# Minibinder mutations against a Xanthocytophaga lipoprotein

The site on this Xanthocytophaga lipoprotein mixes aromatic and aliphatic side chains with charged ones, many of them on loops. A binder has to cover the greasy patches while accommodating the acids beside them. The starting design was a 66-residue, three-helix minibinder. All structures and binding outcomes here were computed, not measured.

Target sequence: MKSLSFSIIPTLLLLITSCSQKQNYQYDTFTVDTTLSKQLVFRLMDNEYELTNPFDKDTIPRKTTSTVTIAVLKDSHDRMYTMDKLRCKASLKKDTLRITIGYADGFTGAGISVRAVGNTFTTLPYQFYDVITGEKEPIIHSEKQKLILNKAVYQVGDSLYGYLYLRSIDTDSVKKYAEGYFRTVVTKEK

Starting binder: NYLILYILYIIIMKIYKKLSKKEKIEFKKGRAKKMKELGPGEEYQRLKRMVEAGKEVLKKIAKRRQ

Structure prediction before any mutation:
């Protein structure tokens, strides 16, 4: 019996494992619904304001920009929490629209990042802890993502309305489910 | 009460701004670790966790200064 068969098996396993070590982005087509802004949810949001954040440079009340919630399931159901009252922001750089829906407290934050180019988009759940360098971030897999926008193409200053659905799992087995409506004004990315 | 937590958060951040550079890094690390362990949660619970985590790290720093 030749030893070649033993050499082939280890080599194939190494090739398989090394192909999965980078963050990949799932791209899908978003849907355009020009009537999205007429949804009742946005009228309900007009009656709600975000609480003042000490890191905001002003005390101007900010209307709620999102109904998106993010349910996080950690460690086989032992630790589950839901994030709500997430702020939506959108910026445009060339032909790339970047939408973030999340919170930040000056040192930490979490949310969903959306990038839209042409008629396609990708989502990435994010979290940051403003202290740690060299920490390895988990690889996130988007199992399902859906985006609806009120326009196909945006300019700086446009009103943006959207709907997001996301189901993801990462290499730490953390599952995230995000769903809801959002709105903002498109700004220029610098 | 949410307002009380918000006021406490402001006070904690005012104290943070007066910390040394080394102590600011310690505060950030300690609070970040606690927020990561607990998760942020819904708005009320998130603010409560930020306040409690911040107070815990400030107590640690204060004990070491004595």
């Amino acid at each position: 019996m030749k030893s070649l068969s033993f050499s082939i098996i280890p080599t194939l396993l190494l090739l398989i494992t090394s192909c999965s070590q980078k963050q990949n982005y799932q791209y899908d087509t978003f849907t355009v619904d020009t009537t999205l802004s007429k949804q009742l949810v946005f009228r309900l949001m007009d009656n709600e304001y975000e609480l003042t954040n000490p890191f905001d440079k002003d005390t101007i009340p900010r209307k709620t920009t999102s109904t998106v919630t993010i349910a996080v399931l950690k460690d086989s159901h032992d630790r589950m929490y839901t994030m709500d009252k997430l702020r939506c922001k959108a910026s445009l750089k060339k032909d790339t629209l970047r939408i973030t829906i999340g919170y930040a407290d000056g040192f930490t934050g979490a949310g969903i990042s959306v990038r839209a180019v042409g008629n396609t988009f990708t989502t990435l759940p994010y979290q940051f802890y403003d202290v740690i360098t060299g920490e390895k971030e988990p690889i996130i897999h988007s199992e399902k993502q859906k985006l609806i926008l009120n326009k196909a193409v945006y300019q700086v200053g446009d009103s943006l309305y959207g709907y997001l659905y996301l189901r993801s799992i990462d290499t730490d087995s953390v599952k995230k489910y995000a769903e809801g409506y959002f709105r903002t004004v498109v700004t220029k990315e610098k | 009460n949410y307002l009380i937590l918000y006021i406490l958060y402001i006070i904690i951040m005012k104290i943070y701004k007066k910390l040394s550079k080394k102590e600011k890094i310690e505060f950030k690390k300690g609070r970040a670790k606690k927020m990561k362990e607990l998760g942020p949660g819904e708005e009320y619970q998130r603010l409560k966790r930020m306040v409690e985590a911040g107070k815990e790290v400030l107590k640690k720093i204060a004990k070491r200064r004595q």

Each step mutated the binder and was compared with the reference, the best design up to that point.

Step 1. Alanine in place of Glu42, in a binder loop, gave a predicted loss. The backbone hydrogen bond to the target's Thr82 survived, but contact with its Asp84 disappeared. That contact may have been worth more than relief from having two acids close together.

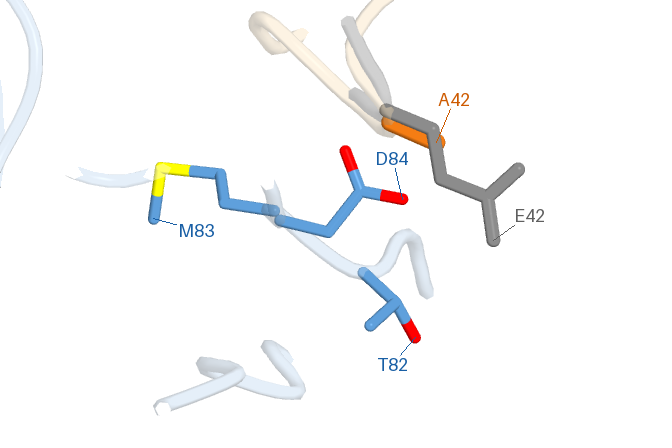
Alanine in place of Glu42 near target Thr82 and Asp84, with the old side chain gray, the new one orange and target residues blue. The close-ups each come from a single predicted structure, whose polar contacts are dashed; the text goes by what most predictions agree on, which may be fewer bonds.

Step 2. Methionines in place of Ala32 and Gly41, with histidine in place of Arg46, produced a large predicted loss. Ala32 had rested against the target's Tyr129, Gly41 had skimmed residues 81–84, and Arg46 had engaged Asp84 and Tyr103. The variant could not be placed reliably, and no single mutation could be blamed.

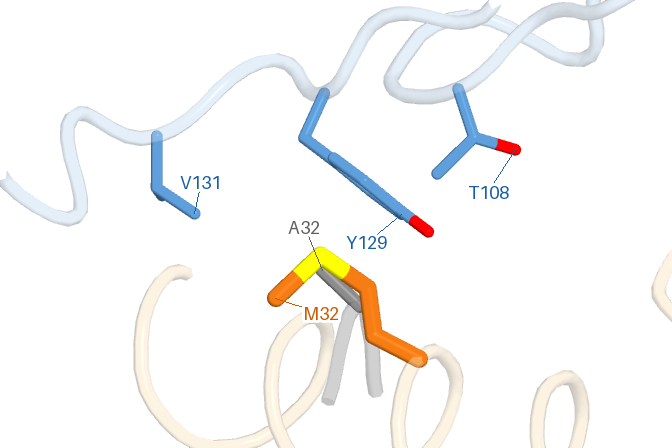
Methionine in place of Ala32 near target Thr108, Tyr129 and Val131.

Step 3. Histidine in place of Tyr9, isoleucine in place of Leu38 and tyrosine in place of Pro40 made a poorer predicted binder. Tyr9 had met the target's Pro54, Phe55 and Asp105, Leu38 had grazed Tyr81, and Pro40 had nestled against Tyr81, Met83 and Tyr103. The new binding arrangement was uncertain, leaving the cause unresolved.

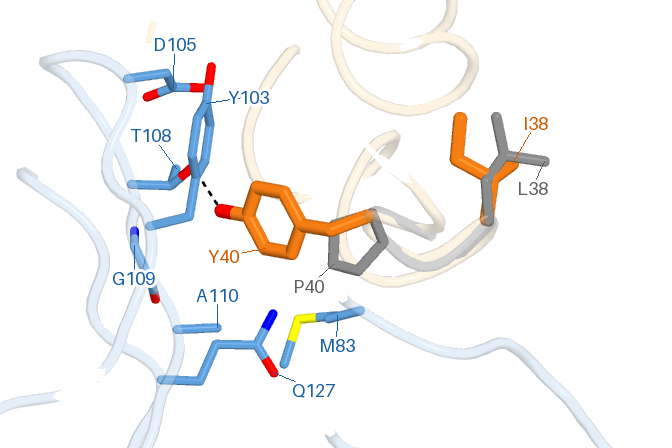
Tyrosine in place of Pro40 and isoleucine in place of Leu38 near target Met83 and Tyr103.

Step 4. Arginine in place of Glu37, in helix 2, left predicted binding about the same. Both residues made a backbone hydrogen bond with the target's Arg79, which may explain why reversing the charge mattered little.

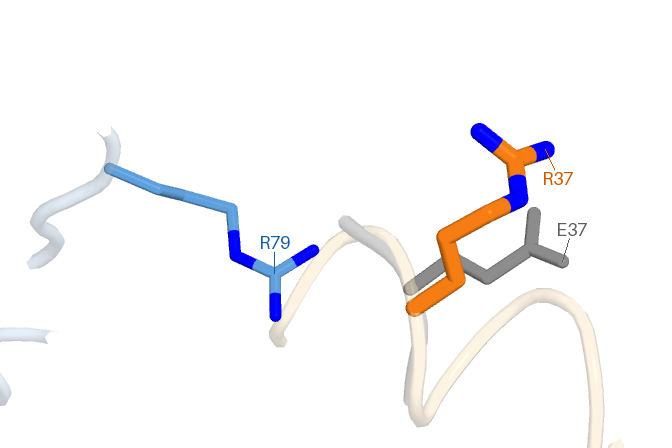
Arginine in place of Glu37 beside target Arg79.

Step 5. With phenylalanine in place of Lys29, also in helix 2, the prediction hardly moved. The ring kept contact with the target's Val131 and reached Ile132, while binder Lys36 lost a backbone hydrogen bond to target Lys74.

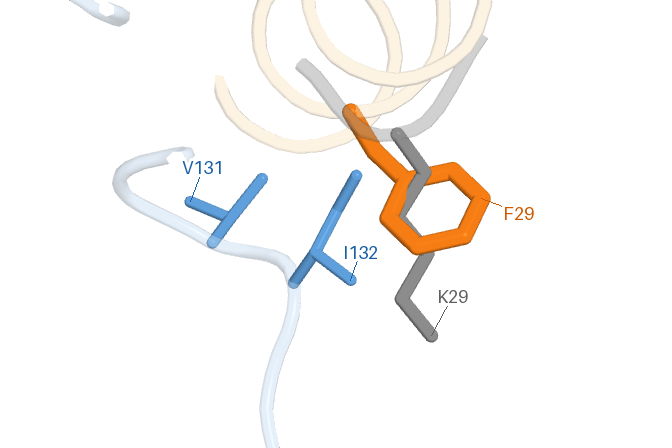
Phenylalanine in place of Lys29 beside target Val131 and Ile132.

Step 6. Leucine in place of Tyr9, in helix 1, brought a predicted gain and became the reference. Leucine still touched the target's Pro54 but gave up Phe55 and a hydrogen bond to the Asp105 backbone. Lost contacts do not explain a gain; perhaps the smaller, nonpolar side chain fitted more easily.

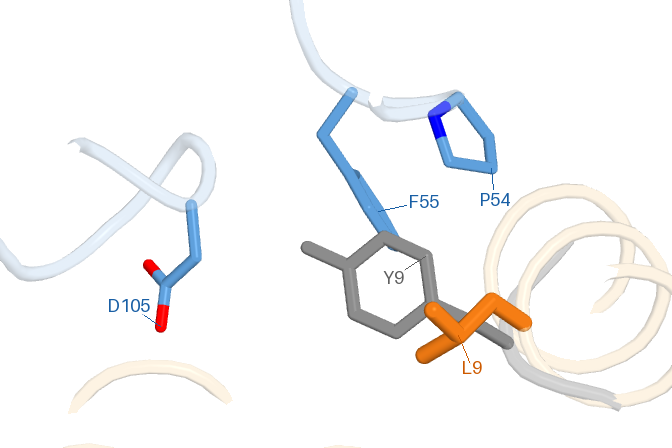
Leucine in place of Tyr9 near target Pro54, Phe55 and Asp105.

Step 7. Glutamate in place of Lys28, in helix 2, was a poorer predicted binder. A salt bridge with the target's Asp130 gave way to neighbouring negative charges, and contact with Val131 went, although Phe107 stayed covered. Repulsion probably contributed.

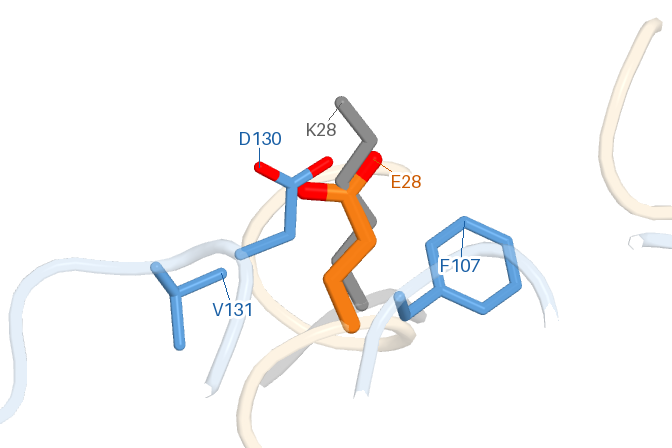
Glutamate in place of Lys28 near target Phe107, Asp130 and Val131.

Step 8. Tyrosine in place of Lys29 yielded a predicted gain and was carried forward. The ring extended contact from the target's Val131 to Ile132, and binder Tyr16, Phe27 and Arg31 now met target Phe55. Phenylalanine had also reached Ile132 without benefit, on an earlier reference, so that contact alone is an insufficient explanation.

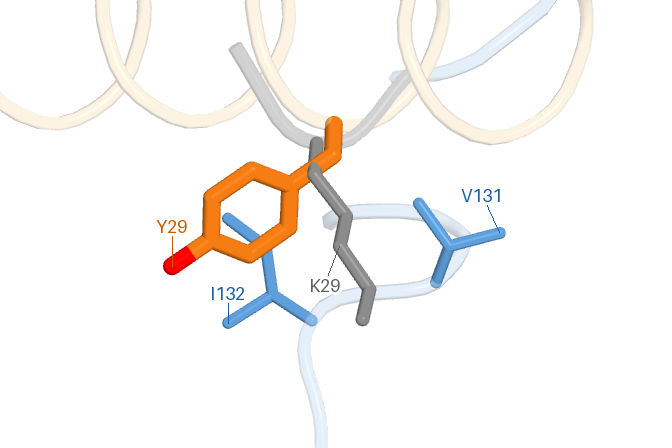
Tyrosine in place of Lys29 beside target Val131 and Ile132.

Step 9. Phenylalanine in place of Tyr16, tyrosine in place of Arg31 and lysine in place of Leu38 together made little predicted difference. Tyr31 gave up arginine's salt bridge to the target's Asp105 but hydrogen-bonded to that residue and reached Thr108. Lys38 gained a backbone hydrogen bond with target Arg79, while binder Phe16 and Phe27 left Phe55 and Tyr6 left Thr52. These changes may have cancelled out.

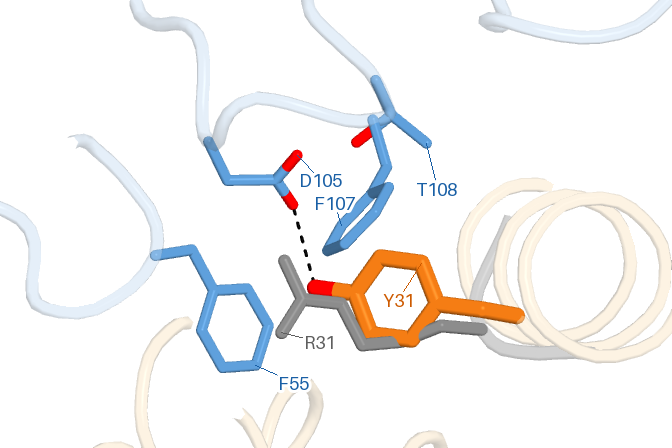
Tyrosine in place of Arg31 among target Phe55, Asp105, Phe107 and Thr108.

Step 10. Threonine in place of Tyr29 was about level with the reference in predicted binding. It retained the target's Val131 and lost Ile132, suggesting that neither the ring nor its longer reach was essential.

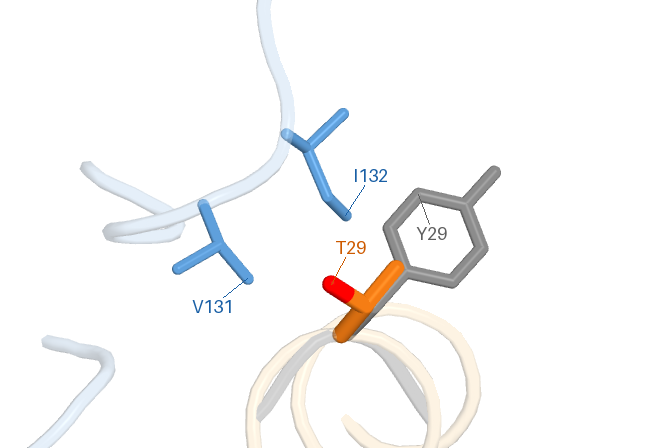
Threonine in place of Tyr29 near target Val131 and Ile132.

Step 11. Isoleucine in place of Met35, in helix 2, led to a predicted loss. Methionine had brushed the target's Tyr103, Asp105, Thr108 and Tyr129, whereas isoleucine grazed only Asp105 and Thr108. Binder Tyr16 and Phe27 also lost Phe55, and Tyr29 lost Ile132, so the branched side chain may have unsettled the surrounding fit.

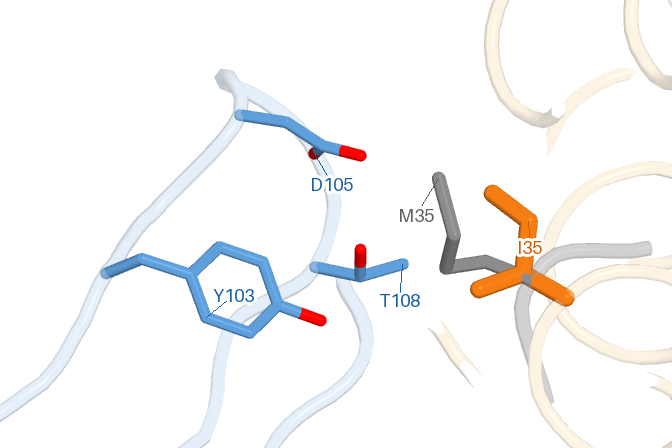
Isoleucine in place of Met35 near target Tyr103, Asp105 and Thr108.

Step 12. Methionine in place of Pro40 made a far poorer predicted binder. Proline had sat against the target's Tyr81, Met83 and Tyr103, and no dependable complex emerged without it. Its compact, rigid ring plausibly shaped the binder loop to fit this patch, consistent with step 3.

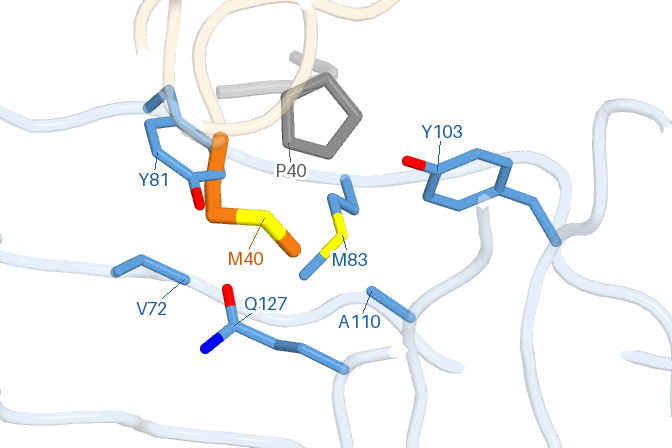
Methionine in place of Pro40, laid onto the earlier design's pose, near target Tyr81, Met83 and Tyr103.

Step 13. Phenylalanine in place of Tyr16, in helix 1, gave neither a predicted gain nor a loss. Either ring lay against the target's Phe55 and Phe107, so the hydroxyl appeared dispensable.

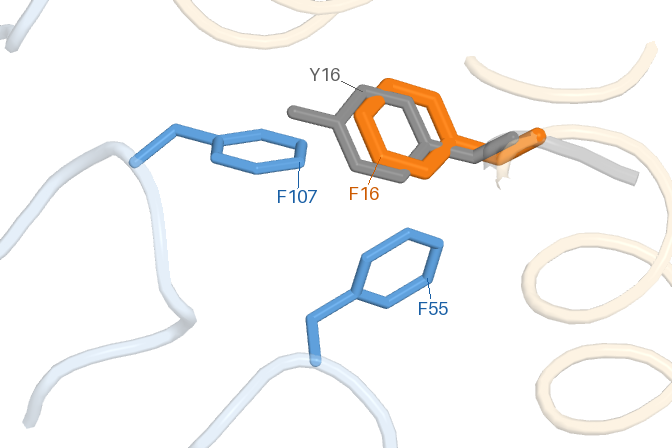
Phenylalanine in place of Tyr16 beside target Phe55 and Phe107.

Step 14. Tyrosine in place of Arg31, isoleucine in place of Met35 and asparagine in place of Arg49 made a better predicted binder, which became the reference. Tyr31 lay among the target's Phe55, Phe107 and Thr108 and hydrogen-bonded to Asp105, while Ile35 settled against Thr108. Position 49 had no lasting target contact before or after. Binder Met13 gained Phe107 and Met50 gained Phe55, though Tyr16 and Phe27 left Phe55 and Lys28 lost its salt bridge. Ile35 had been unfavorable alone and Tyr31 had been part of a neutral set, so the gain may depend on the combination.

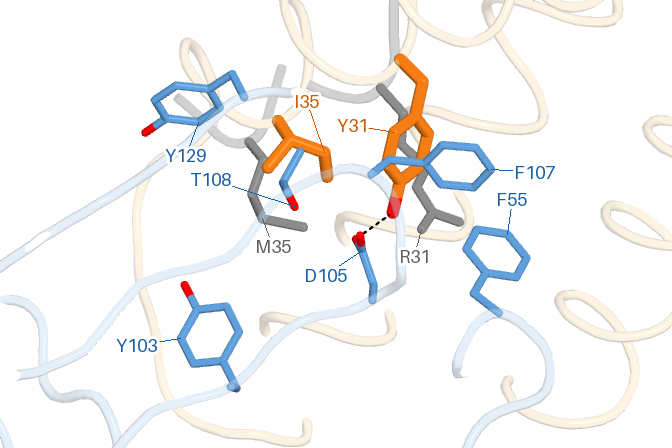
Tyrosine in place of Arg31 and isoleucine in place of Met35 near target Phe55, Asp105, Phe107 and Thr108.

Step 15. Tryptophan in place of Leu9, methionine in place of Ile35 and serine in place of Glu43 resulted in a predicted loss. Trp9 reached the target's Phe107, but binder Ile12 and Tyr31 lost Phe55. Met35 let go of target Thr108, and Ser43 added a hydrogen bond to Asp84 while losing Leu51. Any of these mutations could have contributed.

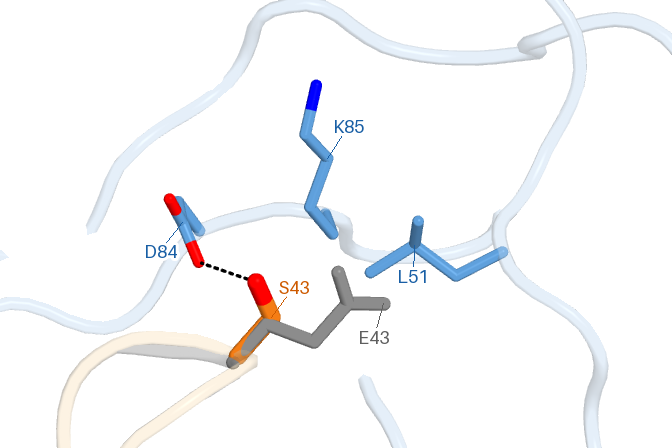
Serine in place of Glu43 near target Leu51, Asp84 and Lys85.

Step 16. Tyrosine in place of Leu9, restoring the starting residue, caused a large predicted loss. The hydrogen bond to the target's Asp105 backbone returned, but position 9, Ile12 and Tyr31 all lost contact with target Phe55. The larger side chain may have disrupted this hydrophobic cluster, in keeping with step 6.

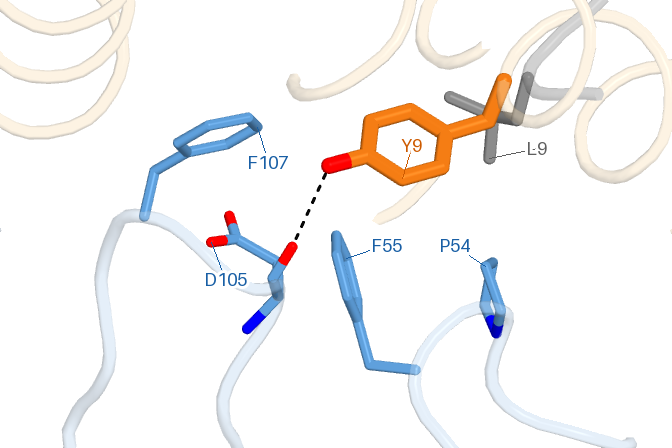
Tyrosine in place of Leu9 near target Pro54, Phe55 and Asp105.

Step 17. Phenylalanine in place of Lys36, in helix 2, left the prediction essentially unchanged. It traded the target's Tyr129 for Thr108, Gln127 and a backbone hydrogen bond with Lys74. Binder Tyr29 and Ala32 lost Ile132, possibly offsetting the additions.

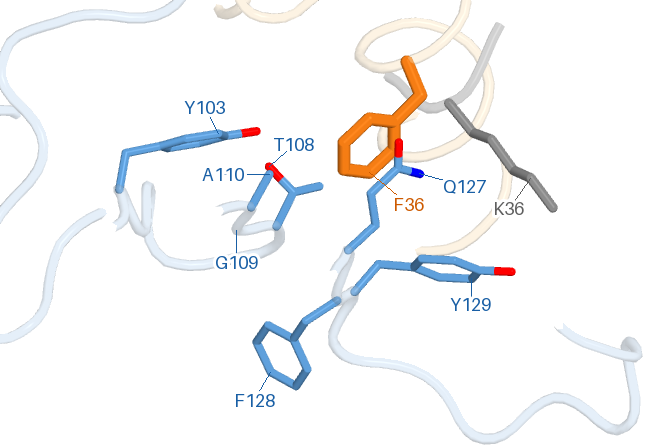
Phenylalanine in place of Lys36 near target Thr108, Gln127 and Tyr129.

Step 18. Histidine in place of Arg46, in helix 3, was a much poorer predicted binder. It still touched the target's Tyr103 but lost both the salt bridge to Asp84 and the hydrogen bond to that residue's backbone. Binder Glu43 now lay close to Asp84 too. Shorter and mostly neutral, histidine probably could not balance these clustered acids.

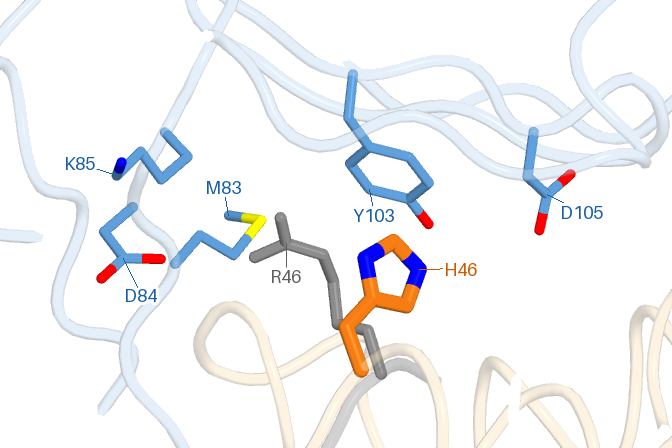
Histidine in place of Arg46 near target Asp84 and Tyr103.

The best design came from step 14 and was a far better predicted binder than the start, with a confidently modelled interface. It carried Leu9, Tyr29, Tyr31, Ile35 and Asn49.

Final binder: NYLILYILLIIIMKIYKKLSKKEKIEFKYGYAKKIKELGPGEEYQRLKNMVEAGKEVLKKIAKRRQ

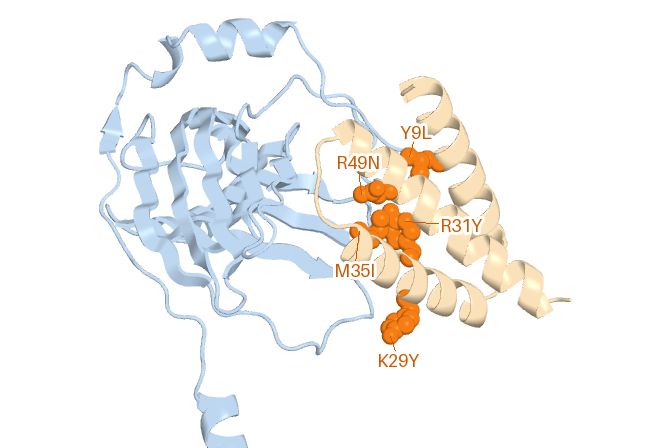
The final complex, with the target pale blue, the binder pale orange and side chains that differ from the start as orange spheres.

The predictions favor a hydrophobic cover over the target's Pro54, Phe55 and Phe107, supplied by binder Leu9, Ile12, Met13, Phe27, Tyr31 and a ring at position 16. Leucine suited position 9 better than tyrosine, despite tyrosine's hydrogen bond. Tyr31 and Ile35 were favored as a set with Asn49, and should not be assumed to help separately.

They also favor compact Pro40 against the target's Tyr81 and Met83, the long, positive Arg46 at its Asp84, and Glu42 over alanine. Tyrosine or threonine served at binder position 29, and positions 36 and 37 tolerated the replacements tried. The mutations to avoid are an acid at position 28 beside target Asp130, a long flexible residue at 40, histidine at 46 and a return to tyrosine at 9.